# Side-chain swaps in a minibinder against Lmo1163

The target was Lmo1163, a protein from Bacillota, possibly represented here by a single domain. The site took in its C-terminal strand, the neighbouring sheet surface, a short helix and the N-terminus.

Target sequence: MFMAKITGSVVSTKKEDSLTGKKLMIVQPVDANGEHVRSEEVACDSVGAGIGEYVLVARGNAARSVFAEPNSAIDSAIIAIVDSFDK

Starting 65-residue minibinder: SEEETEKLREQIKEAFKNAPKGEELLVKITVTFNGKVPIFRARAIQIITKEIIEELVEFFKEMLQ

Structure prediction before any mutation:
């Protein structure tokens, strides 16, 4: 699991739109100071997060565990919007 | 230490224990780890699984070391 900033979204170019109401978002992994720690990646949005928001991204089995679908195609999922992280 | 890790896990579990299903959950996690006392606020977590709990434990350990 990692924190990231949403930098973009995959706009529906397919006609299917979200059968589950989910969108694909482009996320920039960040550290606690908001500094980039690695390359951007795609995550499935399960929470309705917007561009510019900070989020938690689960991977693998944890990401799949938040969806009721048996499909294992989901490798990363946005599970929370981070309002603040004070140390 | 395993003791601090287990305490962290319990604090995370307690934060989600009273979350109503289907509602926006505002989670305030206040933990002590490595002499740090972070406050983490998040919302929109709707499903909390054992896998999510364990990943949150590792997330806080990495962020607070």
């Amino acid at each position: 699991m990692f924190m990231a900033k949403i930098t973009g979204s995959v706009v529906s170019t397919k006609k299917e739109d979200s059968l589950t109401g989910k969108k694909l978002m482009i996320v920039q992994p960040v550290d606690a100071n908001g500094e980039h720690v690695r390359s951007e990646e795609v995550a499935c949005d399960s929470v309705g997060a917007g561009i510019g928001e900070y989020v938690l991204v689960a991977r693998g089995n944890a990401a799949r565990s938040v969806f009721a679908e048996p499909n294992s195609a989901i490798d990363s999922a946005i599970i929370a919007i981070v309002d603040s992280f004070d140390k | 230490s395993e003791e601090e890790t287990e305490k962290l896990r319990e604090q995370i579990k307690e934060a989600f224990k009273n979350a109503p299903k289907g509602e926006e959950l505002l989670v305030k996690i206040t933990v002590t780890f490595n002499g740090k006392v972070p406050i983490f606020r998040a919302r929109a977590i709707q499903i909390i699984t054992k896998e999510i709990i364990e990943e949150l434990v590792e997330f806080f350990k990495e962020m607070l070391q």

All structures and binding effects here came from computation, not experiment.

## The second strand and its neighbours

The first design combined Phe40Tyr in the binder's second strand with Leu56Pro in its second helix. Phe40 had rested against target Leu56, Val82 and Phe85, and binder Leu56 against target Met1. Versus the start, this variant was predicted to be a far weaker binder. It had no reliable placement on the target, plausibly because proline disrupted the helix, though tyrosine may have contributed.

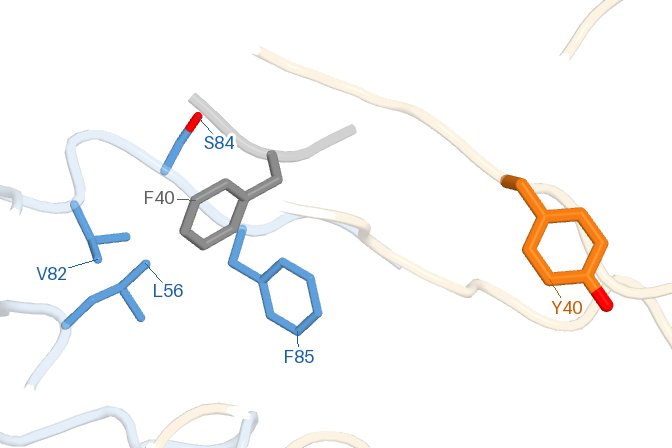
Phe40Tyr laid onto the earlier pose, with the old side chain gray, the new one orange, and target Leu56, Val82, Ser84 and Phe85 blue. Each close-up shows one of several predicted models, with close polar atoms joined by dashes; only those that persist from model to model count as bonds in the text.

Pro38Met and Ile47Asn replaced a strand proline that grazed the target's C-terminus and a loop isoleucine lying against target Val66. The pair was predicted to give a far better binder, and both swaps were kept. Met38 leaned on target Lys87, while Asn47 made little contact. Removing proline may have regularized the strand, but neither swap was tested alone.

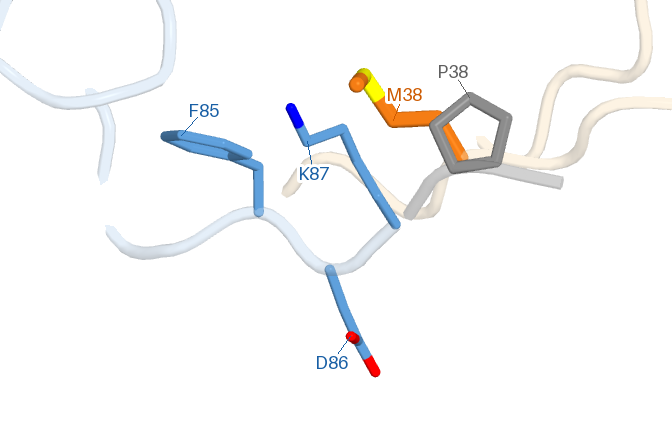
Pro38Met beside target Phe85, Asp86 and Lys87.

Next came Arg41Lys and Ala42Pro. Arg41 had shared backbone hydrogen bonds with target Asp83 and Ser84, and Ala42 had skimmed target Ala80 through Asp83. On this prediction, binding would be much weaker. Lys41 formed a salt bridge with target Asp83, but binder Ile39 switched its backbone partner from target Asp86 to Ser84. Proline lacks an amide hydrogen and probably upset the strand pairing.

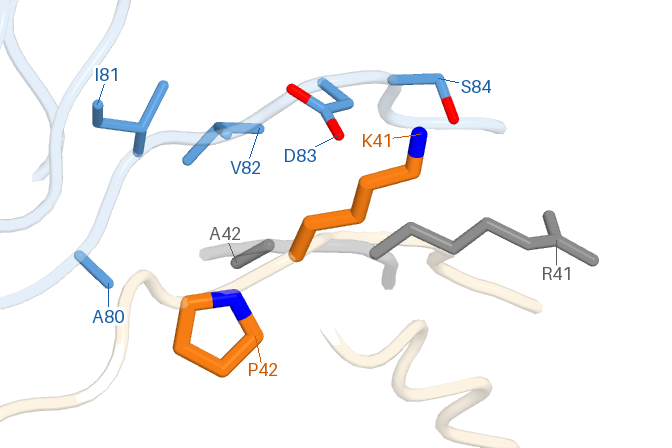
Arg41Lys and Ala42Pro along target Ala80 through Ser84.

Ala42Ser and Asn47Glu changed that same alanine and the asparagine brushing target Ser65 and Val66. The bottom line was poorer predicted binding. Ser42 hydrogen-bonded to the backbone of target Ile79, and the binder shifted, its Val37 displacing Ile39 opposite target Asp86. The hydroxyl may have favored a different strand alignment.

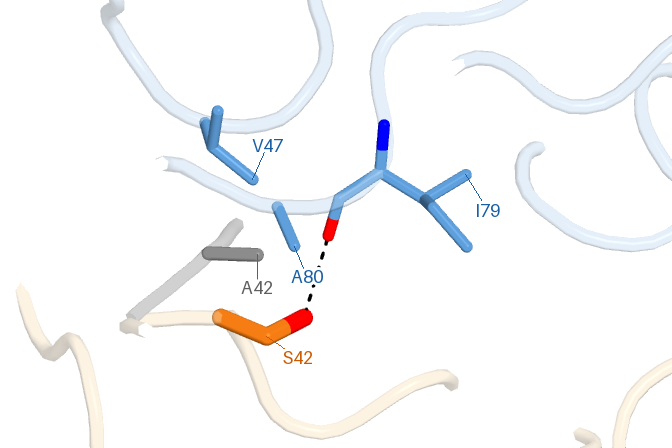
Ala42Ser near target Val47, Ile79 and Ala80, with the old binder laid onto the new pose.

Met38Arg and Arg41Met altered the residues facing target Lys87 and target Asp83 and Ser84, respectively. The model said this weakened the interface. Arg38 still met the lysine and Met41 kept the backbone bonds, so the contacts left the loss unexplained.

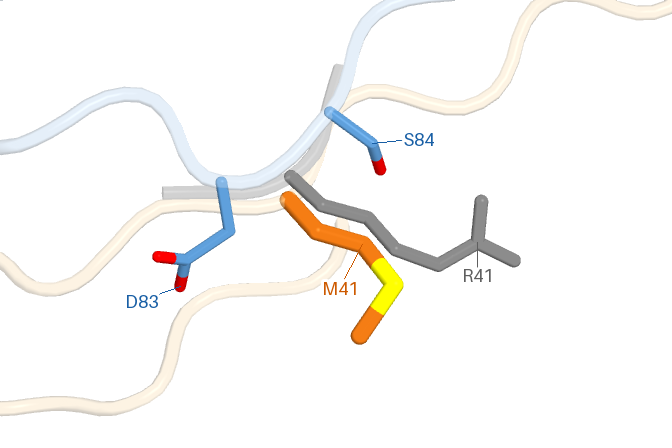
Arg41Met opposite target Asp83 and Ser84.

Ala42Glu and Asn47Asp put acids at two positions that had lightly touched the target's strand and helix. Versus the best design so far, this was probably the weaker binder. Glu42 pressed against target Ala80, and Asp47 found no lasting partner. A carboxylate likely suited the nonpolar surface around that alanine poorly.

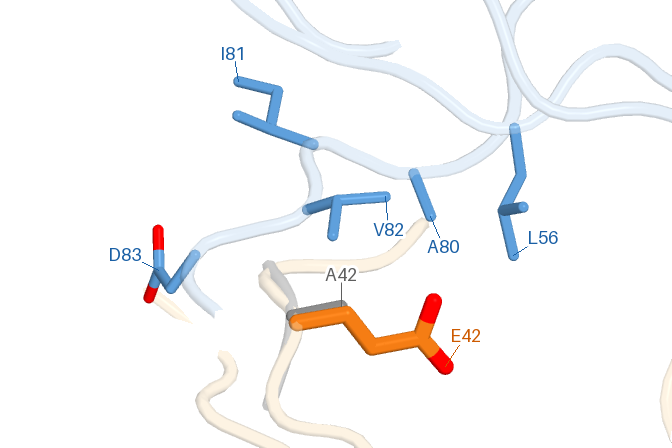
Ala42Glu near target Leu56 and Ala80 through Asp83.

Val37Ser and Arg41His replaced a valine at the fringe of target Asp86 and Lys87 and the arginine paired with target Asp83 and Ser84. The result was predicted to bind better, and both swaps were carried forward. Ser37 stayed peripheral, while His41 kept the backbone pairing and added a hydrogen bond to target Ser84. Whether that bond mattered was unclear, since the serine arrived with it.

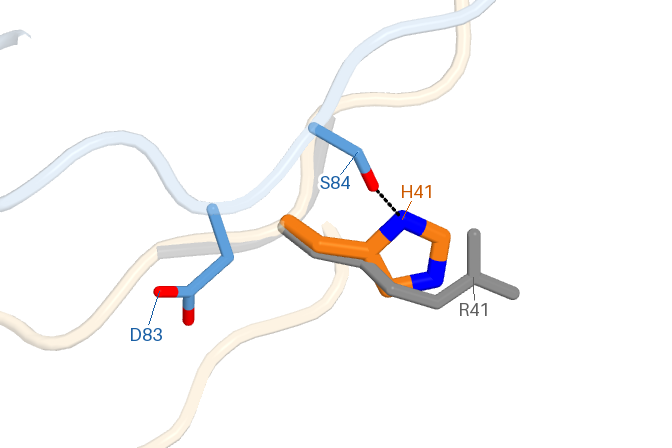
Arg41His opposite target Asp83 and Ser84.

Another design paired Ala42Ser with Asn47Tyr, where the old residues had brushed target Ala80 and Val66, among others. On this prediction, binding would be much weaker. Tyr47 made only glancing contact, Ser42 again bonded to the backbone of target Ile79, and binder Ser37 took over the pairing with target Asp86. The repeated slip pointed to Ser42 as the likely cause.

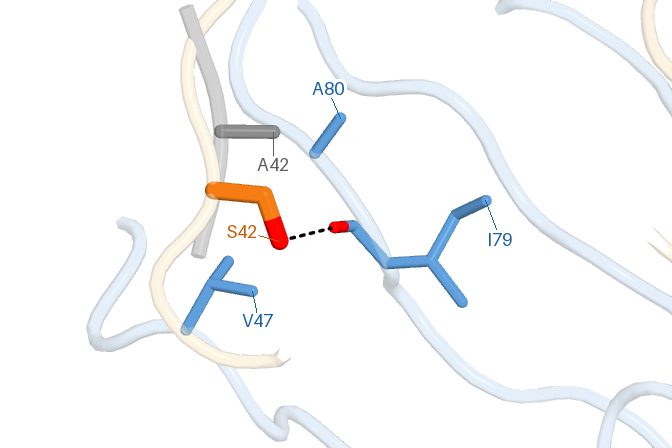
Ala42Ser with target Val47, Ile79 and Ala80, the old binder overlaid on the new pose.

## Along the target's sheet

Ile39Glu and Ala44Phe changed the backbone partner of target Asp86 and an alanine just reaching target Val47, Ile79 and Ala80. Overall, predicted binding was about the same, and neither was kept. Glu39 preserved the backbone bond, and Phe44 covered target Leu56, Ile79 and Ala80, while binder His41 lost its extra hydrogen bond. The added packing brought no evident net benefit.

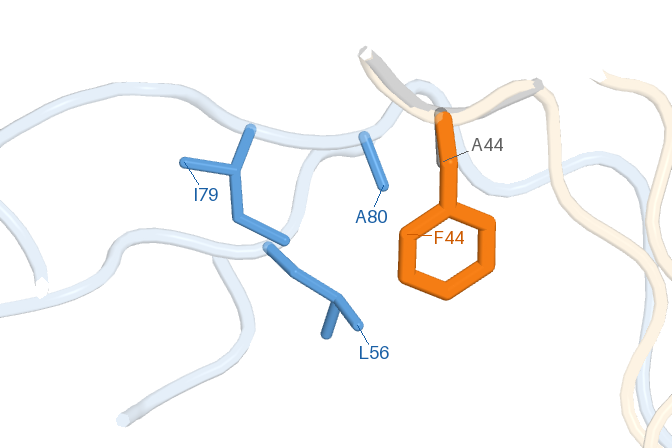
Ala44Phe beside target Leu56, Ile79 and Ala80.

Met38Lys and His41Trp replaced the methionine now lying against target Phe85 and Lys87 and the histidine bonded to target Ser84. The model said the interface weakened greatly. Lys38 hardly reached the target, Trp41 kept only the backbone bonds, and binder Ile45 lost its backbone bond to target Ile79. Losing methionine's packing and accommodating a bulky indole could both have hurt.

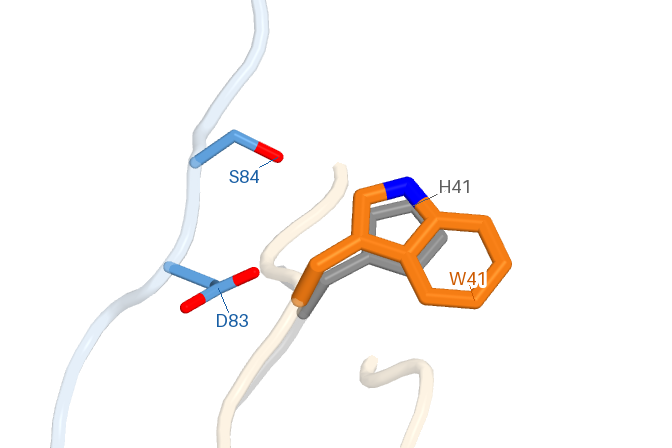
His41Trp opposite target Asp83 and Ser84.

Phe40Val and Ala42Trp shrank the side chain covering target Leu56, Val82 and Phe85 and enlarged the one near target Ala80. Versus the best design so far, this was probably a far weaker binder. Val40 only grazed target Ser84 and Phe85, while Trp42 sat against target Ala80. Valine was likely too short for its hydrophobic patch, and tryptophan too large for its space.

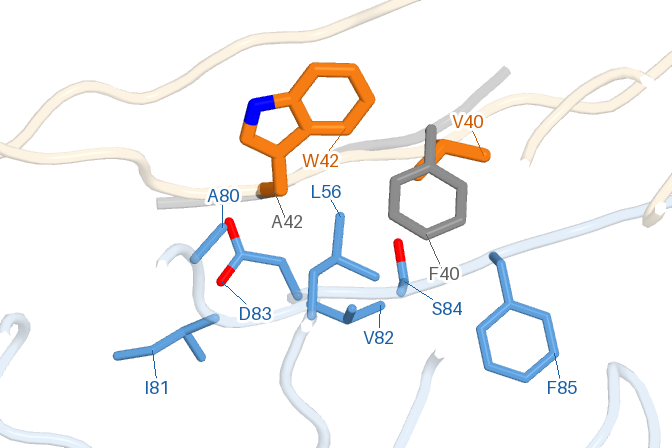
Phe40Val and Ala42Trp with target Leu56 and Ala80 through Phe85.

Glu24Leu and Phe40Met changed a loop glutamate that skimmed target Val47, along with that same phenylalanine. They were predicted to make a better binder, and both were kept. Leu24 settled against target Val47, and Met40 retained target Val82 and Phe85, though not target Leu56. Leucine plausibly suited the nonpolar valine better than an acid had, but the credit could not be divided.

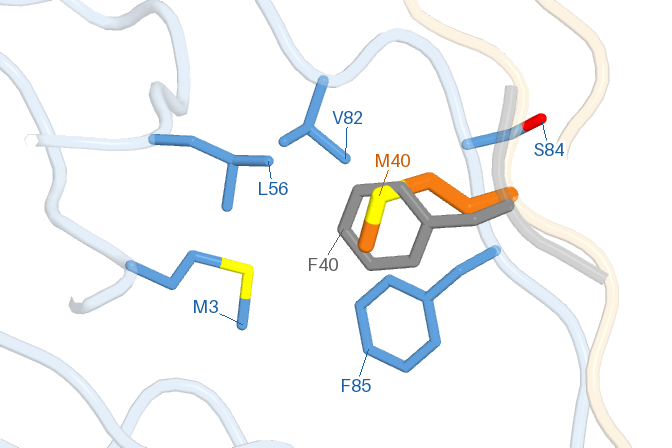
Phe40Met among target Met3, Leu56, Val82, Ser84 and Phe85.

## The second helix and the adjoining strand

Asn47Tyr and Leu56Met altered the binder's light contact with target Ser65 and Val66 and its packing against target Met1. On this prediction, binding would be essentially no different, and neither was retained. Met56 still met target Met1, and Tyr47 had no consistent partner, suggesting that one hydrophobic side chain had simply stood in for another in the helix.

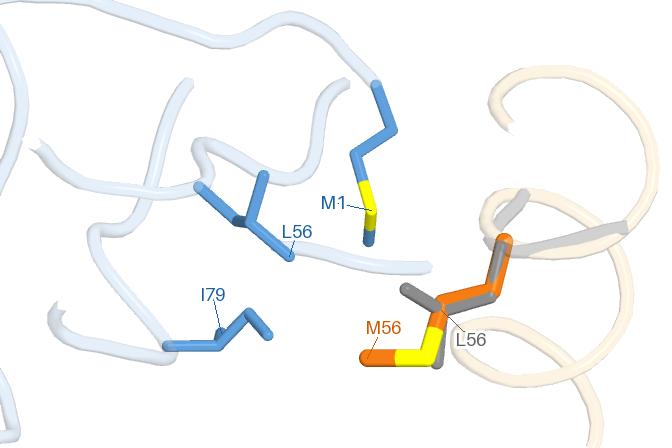
Binder Leu56Met near target Met1, Leu56 and Ile79.

Ala42Tyr came with Glu51Ile, replacing the alanine near target Ala80 and a helix glutamate resting on target Ala62 and Ser65. The upshot was poorer predicted binding. Tyr42 contacted target Ala80 and Ile51 kept only target Ala62, while hydrogen bonds to target Ser84 and Arg59 disappeared. Crowding at binder position 42 was again a plausible cause.

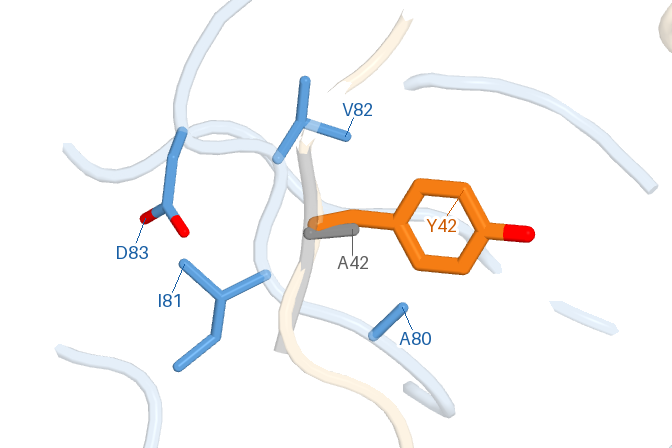
Ala42Tyr alongside target Ala80 through Asp83.

Glu55Ala and Leu56Tyr changed two binder residues lying against target Met1. The glutamate had also touched target Ala62 and bonded to the backbones of target Met1 and Arg59. The model said the interface stayed about as strong, and the pair was not adopted. Ala55 lost those bonds, while Tyr56 additionally reached target Leu56 and Ile79, so gains and losses may have cancelled.

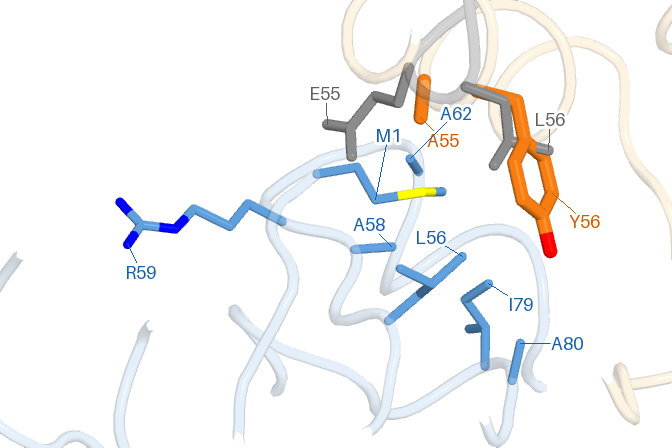
Binder Glu55Ala and Leu56Tyr near target Met1, Leu56, Arg59, Ala62 and Ile79.

His41Ser and Glu51Phe replaced the histidine bonded to target Ser84 and the glutamate on target Ala62 and Ser65. Versus the best design so far, which stayed in place, this was probably an equally good binder. Ser41 kept just the backbone bonds, and Phe51 lay against target Asn61 and Ala62. Histidine's extra bond therefore looked dispensable.

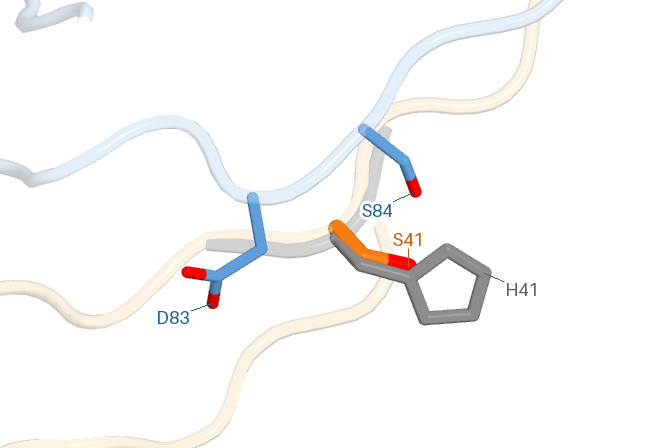
His41Ser opposite target Asp83 and Ser84.

Ala42Asn and Arg43His changed the alanine near target Ala80 and an arginine that had formed salt bridges with target Glu53 and Asp83 while pairing with target Ile81. They were predicted to leave a far poorer binder. Both new residues contacted target Val47, Asn42 bonded to the backbone of target Ile79, and the strand slipped. Lost charge pairing and a competing hydrogen bond may both have contributed.

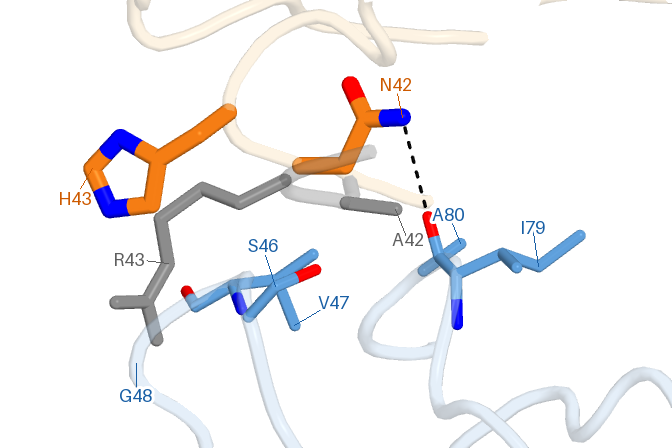
Arg43His and Ala42Asn near target Ser46, Val47, Gly48, Ile79 and Ala80, with the old binder laid onto the new pose.

## The whole interface

The best design overall carried Glu24Leu, Val37Ser, Pro38Met, Phe40Met, Arg41His and Ile47Asn. It had a confidently modelled interface and was predicted to bind far better than the start.

Final sequence: SEEETEKLREQIKEAFKNAPKGELLLVKITVTFNGKSMIMHARAIQNITKEIIEELVEFFKEMLQ

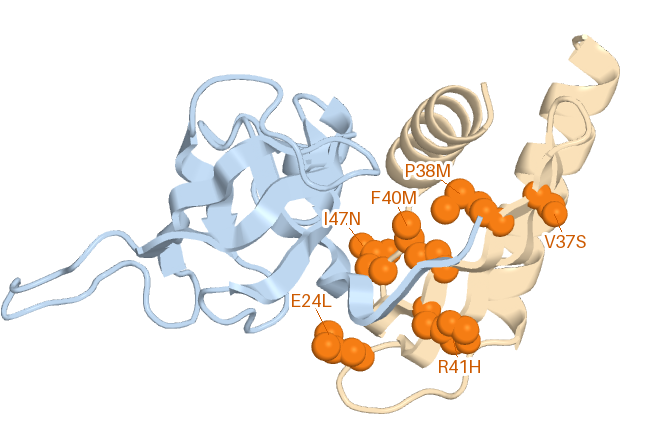
The final complex, with the target pale blue, the binder pale orange and side chains that differ from the start as orange spheres.

The predictions favored a binder strand aligned with the target's C-terminal strand, through backbone bonds from binder positions 39, 41, 43 and 45. Along it, they favored methionine at 38, a long hydrophobic side chain at 40, alanine at 42 and arginine at 43, facing target Glu53 and Asp83. Histidine or serine served at 41. Binder Leu24 covered target Val47, while the helix supplied hydrophobic contacts through binder Ile52, Leu56 and Phe59 and tolerated some variety at 51, 55 and 56.

Because swaps came in pairs, the things to avoid remained inferences: proline in the pairing strand or the helix, a positive charge at binder position 38, a short side chain at 40 and, most consistently, anything larger than alanine at 42.